# Fitting a nanobody to a DUF4393 protein

The target is a DUF4393 domain-containing protein from Actinomycetes. Its binding site spans helices and neighbouring loops, mixing exposed hydrophobic side chains with lysines and aspartates.

Target sequence: MASLLDPFGLWGPTTRAVVATGTQVAIWTERQVLGALRSRLDIAAPPRPPRELAASTESRGGSPLRSKMDQLLDRALEQNSRAGRQELFHKIIDQLVPDEARIVGALSDGSASPMMHVFARTISGIGGEPILENASLVGKMANVSLPHMTPVYVSHLLSLGLVETGPEDPQLKNDYQILGADSAVLRALKAGKRGPMEARVERYTIRLSAFGRDLWDAATSGDNA

Starting nanobody: QVQLVESGGGLVQAGGSLRLSCAVSGRTDNIKLMGWFRQAPGKEREFVATIFVTSGGTLYADSVKGRFTISRDTAKNMVFLQMNSLKIEDTALYYCAVRLRGPGSGIVESPYINYWGQGTQVTVSS

Structure prediction before any mutation:
Amino acid sequence: MASLLDPFGLWGPTTRAVVATGTQVAIWTERQVLGALRSRLDIAAPPRPPRELAASTESRGGSPLRSKMDQLLDRALEQNSRAGRQELFHKIIDQLVPDEARIVGALSDGSASPMMHVFARTISGIGGEPILENASLVGKMANVSLPHMTPVYVSHLLSLGLVETGPEDPQLKNDYQILGADSAVLRALKAGKRGPMEARVERYTIRLSAFGRDLWDAATSGDNA
Amino acid sequence: QVQLVESGGGLVQAGGSLRLSCAVSGRTDNIKLMGWFRQAPGKEREFVATIFVTSGGTLYADSVKGRFTISRDTAKNMVFLQMNSLKIEDTALYYCAVRLRGPGSGIVESPYINYWGQGTQVTVSS
């Protein structure tokens, strides 16, 4: 199991750095994906002389990664949707730490929490180096044990699809002011100034996603009251 | 269905101190944070200080850090603002505020309800 911080790999740079690469997960039919993947694996086996192929066969046959993938593909062909959903939920929950579970639970009431990114001010007023991303009150509102880690938790929950961002909500105007008083946000605002020009701030909301709600409901289905 | 009543405002000389109180009644089990905001004439309401109900953690506007202290009496459902080293720019109408959370997984439409008191005037003279 990867640790809480290992999925991010680059905690400091990922939290404040430009995360240039969004990971896209295409929605696909299970047969299309499995067929394409098997086709690529089969094509990767070059046409070789019998003696060279025997040596290549040992190399292919000895690969623990290929054997592990083949086992998953075999299971996928026999998987029903209920068992697959259960396995997915278990795998995702295994990647969470208690603080992240607190955040999911706090958002389970349907409330949104303010979120903001702080960027360095540019001459054009567009773009700018990210200084602080995913700052939110959600950690403190959820009473997490490490409130300063909240941007890391939010980033991780976003990557798992358990939470989602929404546009700035004017009804949270006062909450954005409160968030702006956070020590990390204040430091980022000061660092992002350009002479008399203030740092550039983008304001959003964060909320449990539909998938996050499905997982929460499955995990807490009434019998936990 | 939360009611807020502020008290403790008044006239004070610069450099002086004042303590604001807010009595909170009604359905208090859904309150996530309590705080103080202020509004000077001709300006928008601005954040002063907040306390998070569960953890007791606090945040302060940069302009009041080190001078103001927010605290709370959980047994009496009171929140306080101790204001020291007052400046003329602290003159404002001070509002007690609470932020509610929505219900659990059976979400209703109004998770953003904020309740405000009527405000108590603080006037700092030179």

All structures and binding effects here are computed estimates, and none has been tested experimentally. Residues are numbered sequentially along each chain, without an antibody numbering scheme.

In the starting model, the nanobody's framework residues F37, F47 and W116 rest on the target helix carrying N174, Q177 and I178. Its three binding loops, CDR1, CDR2 and CDR3, meet at target M141, and CDR3 also reaches target D109 and D175. Each round mutates the baseline, the best nanobody so far, and is judged against it.

## The CDR3 and CDR2 loops

Problem: Round 1 tries Y112D. What happens when a CDR3 tyrosine becomes a short, acidic residue?

Solution: Predicted binding is about the same, and the baseline stays. The tyrosine lies against target A112, Q171 and L172, whereas the aspartate finds no lasting partner and the nanobody shifts position. The ring's contacts appear dispensable.

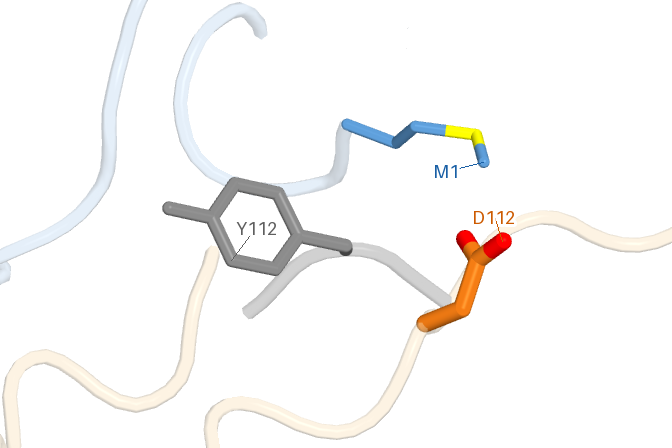
Y112D is shown with the old binder overlaid on the new pose, the old side chain in gray, the new one in orange and target M1 in blue. Each close-up shows one of several predicted models, with close polar atoms joined by dashes; the text goes by what most predictions agree on, which may be fewer bonds.

Problem: Round 2 tries F52S+L59V. How does CDR2 respond to two smaller side chains?

Solution: The pair is predicted to impair binding severely and is dropped. In the baseline, F52 covers target K140 and M141 while L59 meets target I178. The mutant cannot be placed reliably on the target. Lost hydrophobic surface is a plausible cause, though neither mutation can be blamed individually.

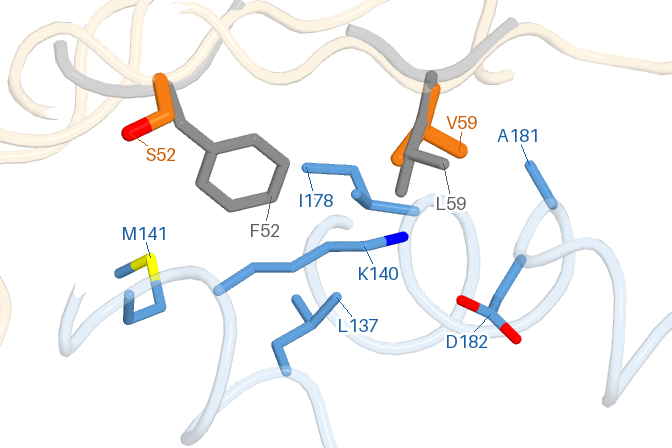
F52S+L59V is overlaid on the earlier pose, beside target L137, K140, M141, I178, A181 and D182.

Problem: Round 3 tries S110N. Does it matter if a CDR3 hydroxyl gives way to an amide?

Solution: The modelled interaction gets stronger, and S110N enters the baseline. Neither serine nor asparagine touches the target consistently, so direct contacts do not explain the gain.

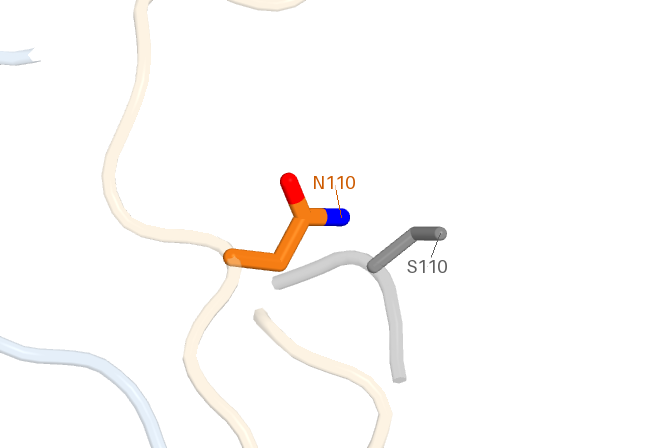
S110N is shown with the old binder overlaid on the new pose and no target residue near enough to draw.

## The CDR3 glycines and target D109

Problem: Round 4 tries G102R+G106D. What follows when two glycines acquire opposite charges?

Solution: This is predicted to impair binding, so both glycines stay. The backbone of G102 hydrogen-bonds to target D109 and G106 grazes target G110, but neither replacement holds a contact.

The nanobody also shifts. Its R101 takes over from K32 in a salt bridge to target D109, L33 leaves target I178, and R99 loses a hydrogen bond to the backbone of target A112. Glycine permits unusual backbone angles, so one or both mutations may disturb the loop's shape.

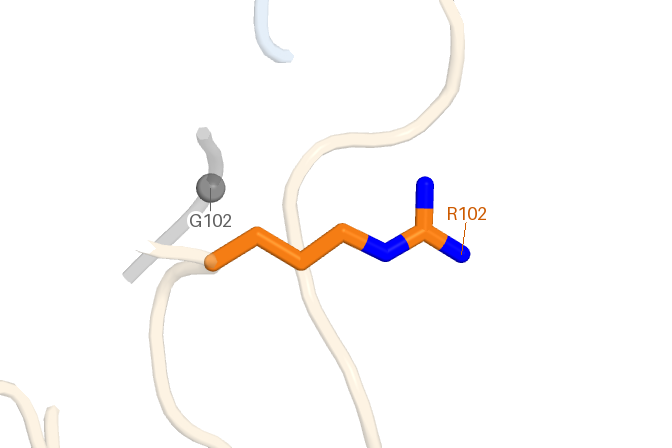
G102R is shown with the old binder overlaid on the new pose and no target residue within drawing range.

Problem: Round 5 tries G104S. What does a small polar side chain do in the same loop?

Solution: The modelled interaction is essentially unchanged, and G104 is retained. The glycine backbone hydrogen-bonds to target R213 and the backbone of target D109, while serine only brushes target S108. Elsewhere, binder I113 settles against target D175 and binder L59 leaves target K140. The lost bonds seem either inessential or offset by this rearrangement.

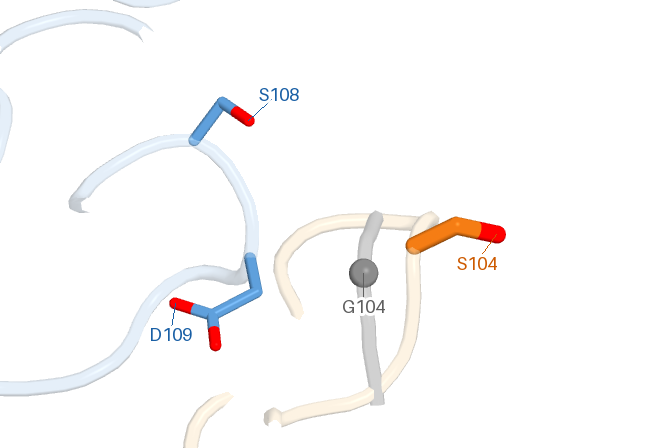
G104S is shown beside target S108 and D109.

## CDR2 and the patch around target K140

Problem: Round 6 tries L59F+G102R. How does an aromatic ring in CDR2 combine with an arginine in CDR3?

Solution: The modelled interaction gets much weaker, and the pair is discarded. In the current baseline, L59 rests on target K140 and G102 bonds to target D109. The mutant has no dependable bound arrangement to compare. G102R has now appeared in two setbacks, but always with another mutation, so its own effect is uncertain.

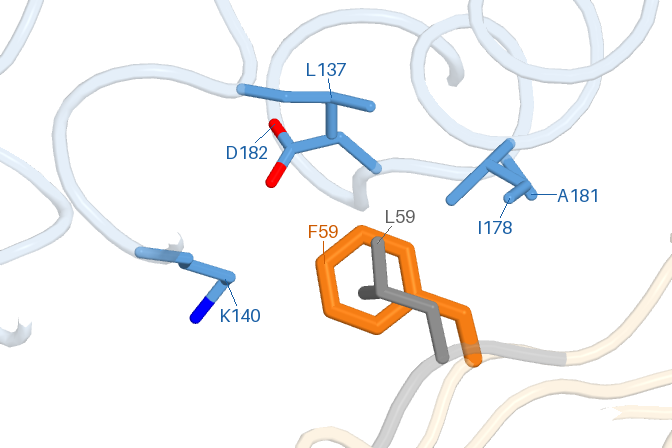
L59F is shown among target L137, K140, I178, A181 and D182.

Problem: Round 7 tries F52I+G106E. What comes of trading a ring for a branched hydrocarbon while adding an acid to CDR3?

Solution: Predicted binding holds level, leaving the baseline as it is. Isoleucine covers target K140 and M141 as phenylalanine does, and E106 only skims target D109 and G110. Binder L33 and L59 lose their respective contacts with target I178 and K140. Methionine and the hydrocarbon stem of lysine offer a greasy surface, which apparently does not require an aromatic partner.

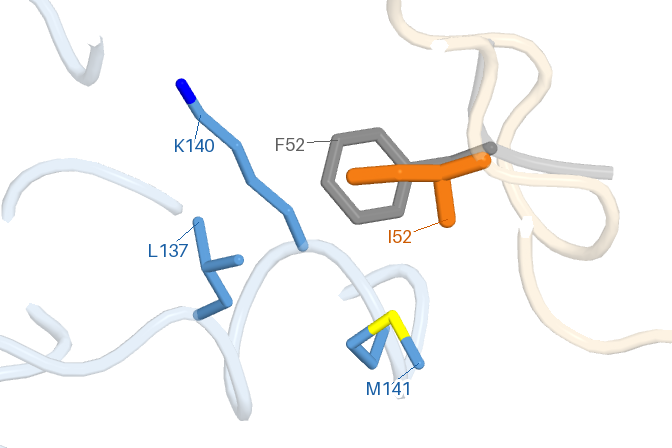
F52I is shown with target L137, K140 and M141.

Problem: Round 8 tries F52K. How does a positive charge fare at this position?

Solution: F52K is predicted to impair binding greatly and is rejected. Phenylalanine sits on target K140 and M141, but with lysine no convincing complex emerges. The likely difficulty is that a charged group replaces a nonpolar contact, right beside the target's own positive K140.

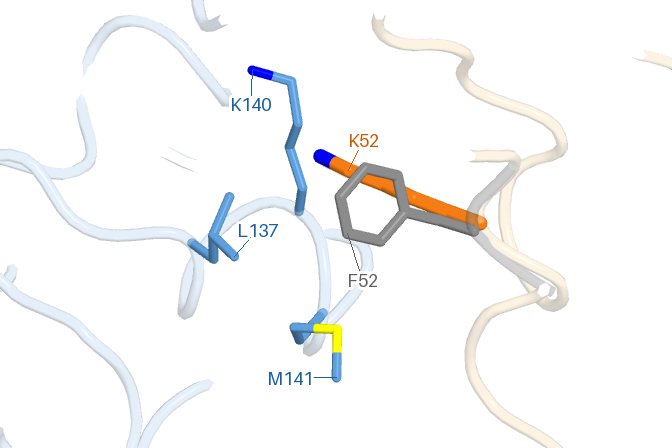
F52K is overlaid on the earlier pose, next to target L137, K140 and M141.

Problem: Round 9 tries L59Y+I113E. What do a CDR2 tyrosine and a CDR3 glutamate do together?

Solution: They make the modelled interaction far weaker, and neither is kept. Y59 retains leucine's contact with target K140, adds target L137, I178 and D182, and hydrogen-bonds to that aspartate. E113 loses isoleucine's light touch on target N174, D175 and I178.

Binder T50 and F52 gain contacts too, but L33 leaves target M141, F37 leaves target I178, and R45 loses its backbone hydrogen bond to target Q177. The bulky tyrosine may unseat these contacts, or the glutamate may be unwelcome near target D175.

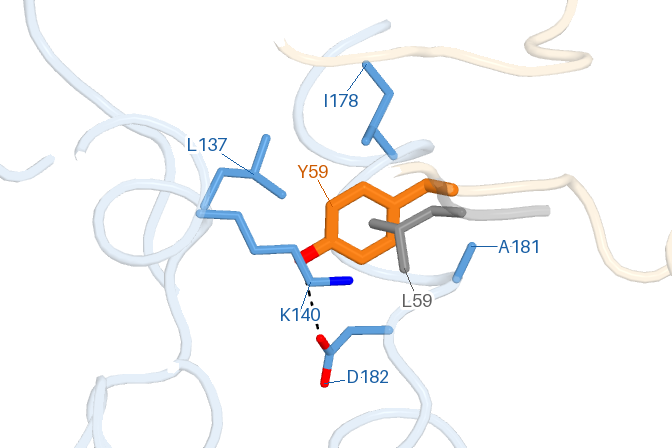
L59Y is shown among target L137, K140, I178, A181 and D182.

Problem: Round 10 tries F52Y+P111L. What if the CDR2 ring gains a hydroxyl and CDR3 loses a proline?

Solution: Binding is predicted to be sharply impaired, so the baseline stands. Y52 still covers target K140 and M141, L111 reaches target S111 where proline has no stable contact, and binder L59 moves from target K140 to I178. These contacts do not explain so large a loss. Burying a hydroxyl or freeing a rigid backbone could each contribute.

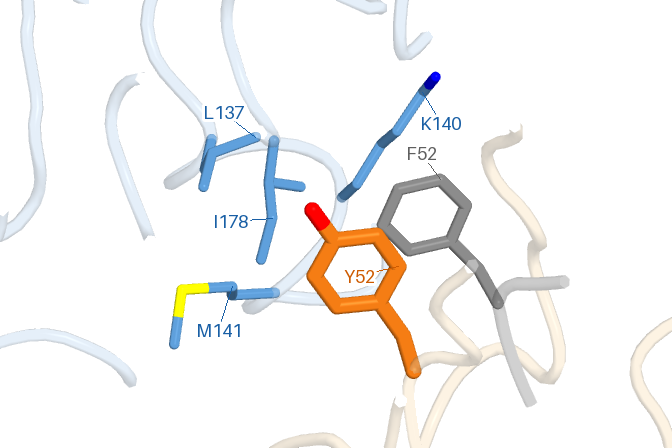
F52Y is shown with target L137, K140, M141 and I178.

Problem: Round 11 tries S55M. What is the effect of a longer, greasier side chain here?

Solution: The modelled interaction gets weaker, and serine stays. Both residues touch target N143, but with methionine, binder L59 moves from target K140 to I178 and binder G104 loses its backbone bond to target D109. The extra bulk may alter how the nanobody sits beyond CDR2.

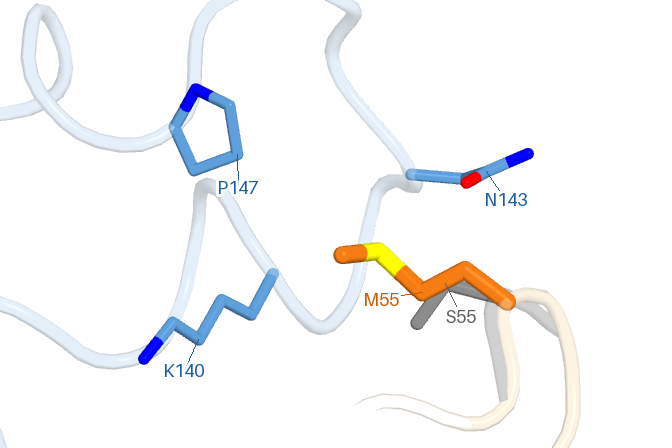
S55M is shown near target K140, N143 and P147.

## Along the target's acidic stretch, D169 to D182

Problem: Round 12 tries Y112R. What does arginine do in place of this CDR3 tyrosine?

Solution: Little changes in predicted binding, and the mutation is not adopted. Tyrosine contacts target Q171 and L172, while arginine keeps only the first. Despite the nearby target aspartates, no salt bridge appears.

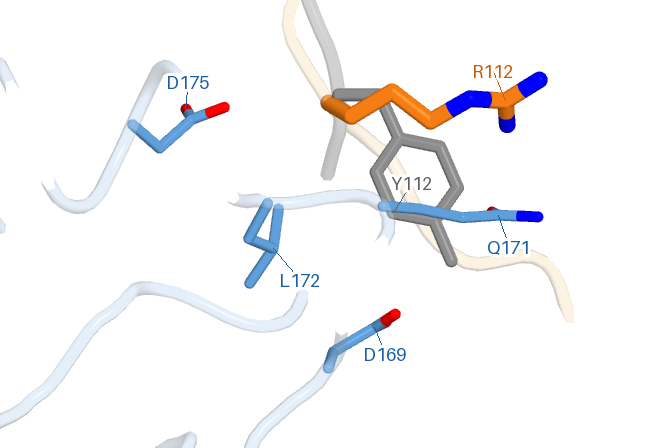
Y112R is shown with target D169, Q171, L172 and D175.

Problem: Round 13 tries R99K+I113Q. How does CDR3 respond to a different positive residue and a neutral polar one?

Solution: The pair is predicted to improve binding and joins S110N in the baseline. K99 preserves the salt bridge to target D175 but gives up arginine's hydrogen bond to the backbone of target A112. Q113 loses isoleucine's glancing contacts.

Binder F52 now also reaches target L137, while L33 leaves target I178 and L59 leaves target K140. Better seating of F52 might contribute, but the contacts give no clear explanation, and the credit belongs to the pair.

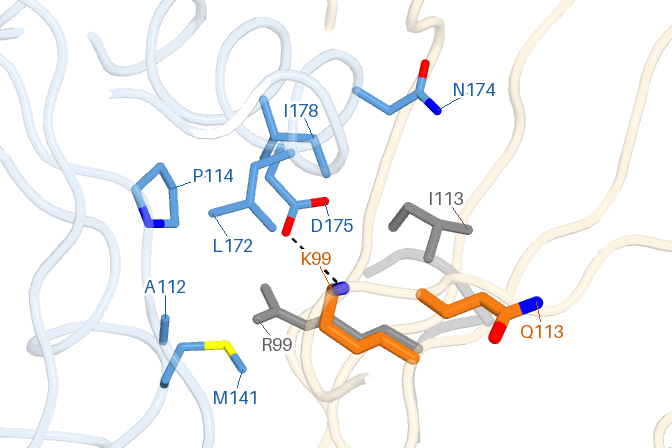
R99K+I113Q is shown with target A112, P114, M141, L172, N174, D175 and I178.

Problem: Round 14 tries L59I+N114D. What happens when a CDR2 side chain branches differently and a CDR3 amide becomes an acid?

Solution: The modelled interaction gets stronger, and both mutations are carried forward. L59 by now rests only on target D182, whereas I59 reaches target K140, A181 and D182. Binder S55 gains a hydrogen bond to the backbone of target K140, Y112 gains one to target D169, and D62 meets target L186.

N114 only grazes target N174 and D175, and its replacement puts a negative charge near that aspartate, which is normally unfavourable. The broader contacts may outweigh this repulsion, though neither mutation is tested alone.

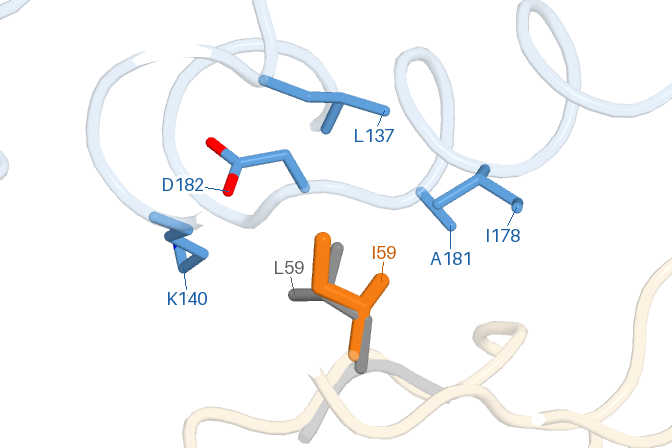
L59I is shown among target L137, K140, I178, A181 and D182.

Problem: Round 15 tries Y112I. How does isoleucine compare with tyrosine in this baseline?

Solution: The two are about equal in predicted binding, so tyrosine remains. Its hydrogen bond to target D169 and its packing against target D169, Q171 and L172 all vanish with isoleucine. As with aspartate and arginine here, the result suggests that these contacts contribute little.

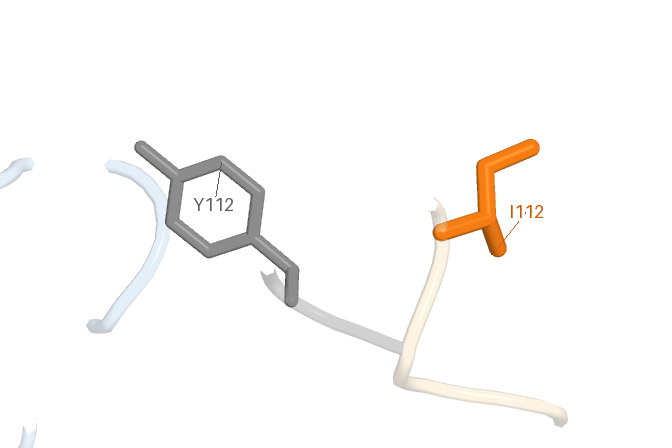
Y112I is shown with the old binder overlaid on the new pose and no target residue close enough to appear.

Problem: Round 16 tries L33F. What does a larger hydrophobic residue do in CDR1?

Solution: The modelled interaction stays much the same, and leucine is retained. Phenylalanine keeps the contact with target M141 and adds target I178. There seems to be room for the ring, but no clear reward for it.

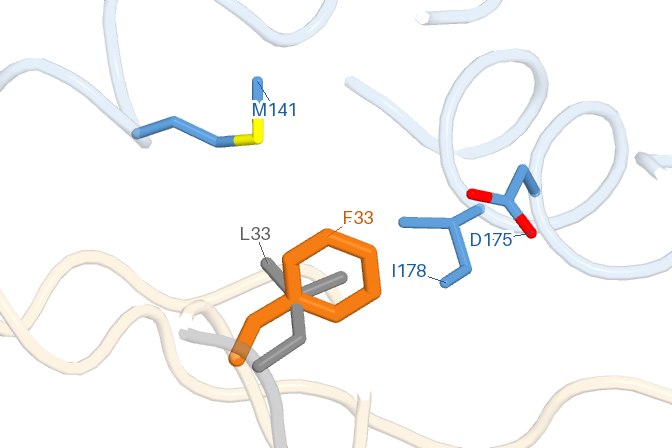
L33F is shown beside target M141, D175 and I178.

## The whole interface

The best design is the baseline from round 14, carrying L59I+R99K+S110N+I113Q+N114D. Its modelled interaction is far stronger than the starting nanobody's, and its interface is predicted with confidence.

Final nanobody: QVQLVESGGGLVQAGGSLRLSCAVSGRTDNIKLMGWFRQAPGKEREFVATIFVTSGGTIYADSVKGRFTISRDTAKNMVFLQMNSLKIEDTALYYCAVKLRGPGSGIVENPYQDYWGQGTQVTVSS

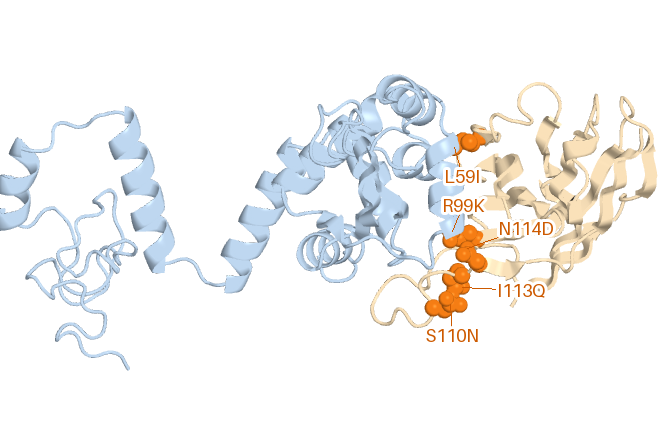
The final complex is shown with the target in pale blue, the binder in pale orange and the side chains that differ from the start as orange spheres.

The predictions favor nonpolar cover for target L137, K140 and M141. Binder position 52 suits phenylalanine, with isoleucine tolerated in one pairing, and position 33 accepts leucine or phenylalanine. Isoleucine at 59, introduced with D114, extends the cover to target A181 and D182. Framework F37, F47 and W116 lie along the target helix from N174 to A181, although no mutation tests them.

Around this core, the favored model pairs binder K32, E44, D62 and K99 with target D109, K173, K190 and D175, respectively. It keeps a small serine at 55 and a glycine-rich CDR3 whose backbone bonds to target D109. The predictions also favor binder N110, and Q113 together with K99, though neither amide has a steady target partner. Binder position 112 accepts very different side chains.

The clearest things to avoid, by these predictions, are lysine at binder position 52 and methionine at 55. Serine or tyrosine at 52, valine or an aromatic at 59, and G102R, G106D, P111L and I113E also call for caution, but each is seen only within an unfavourable pair.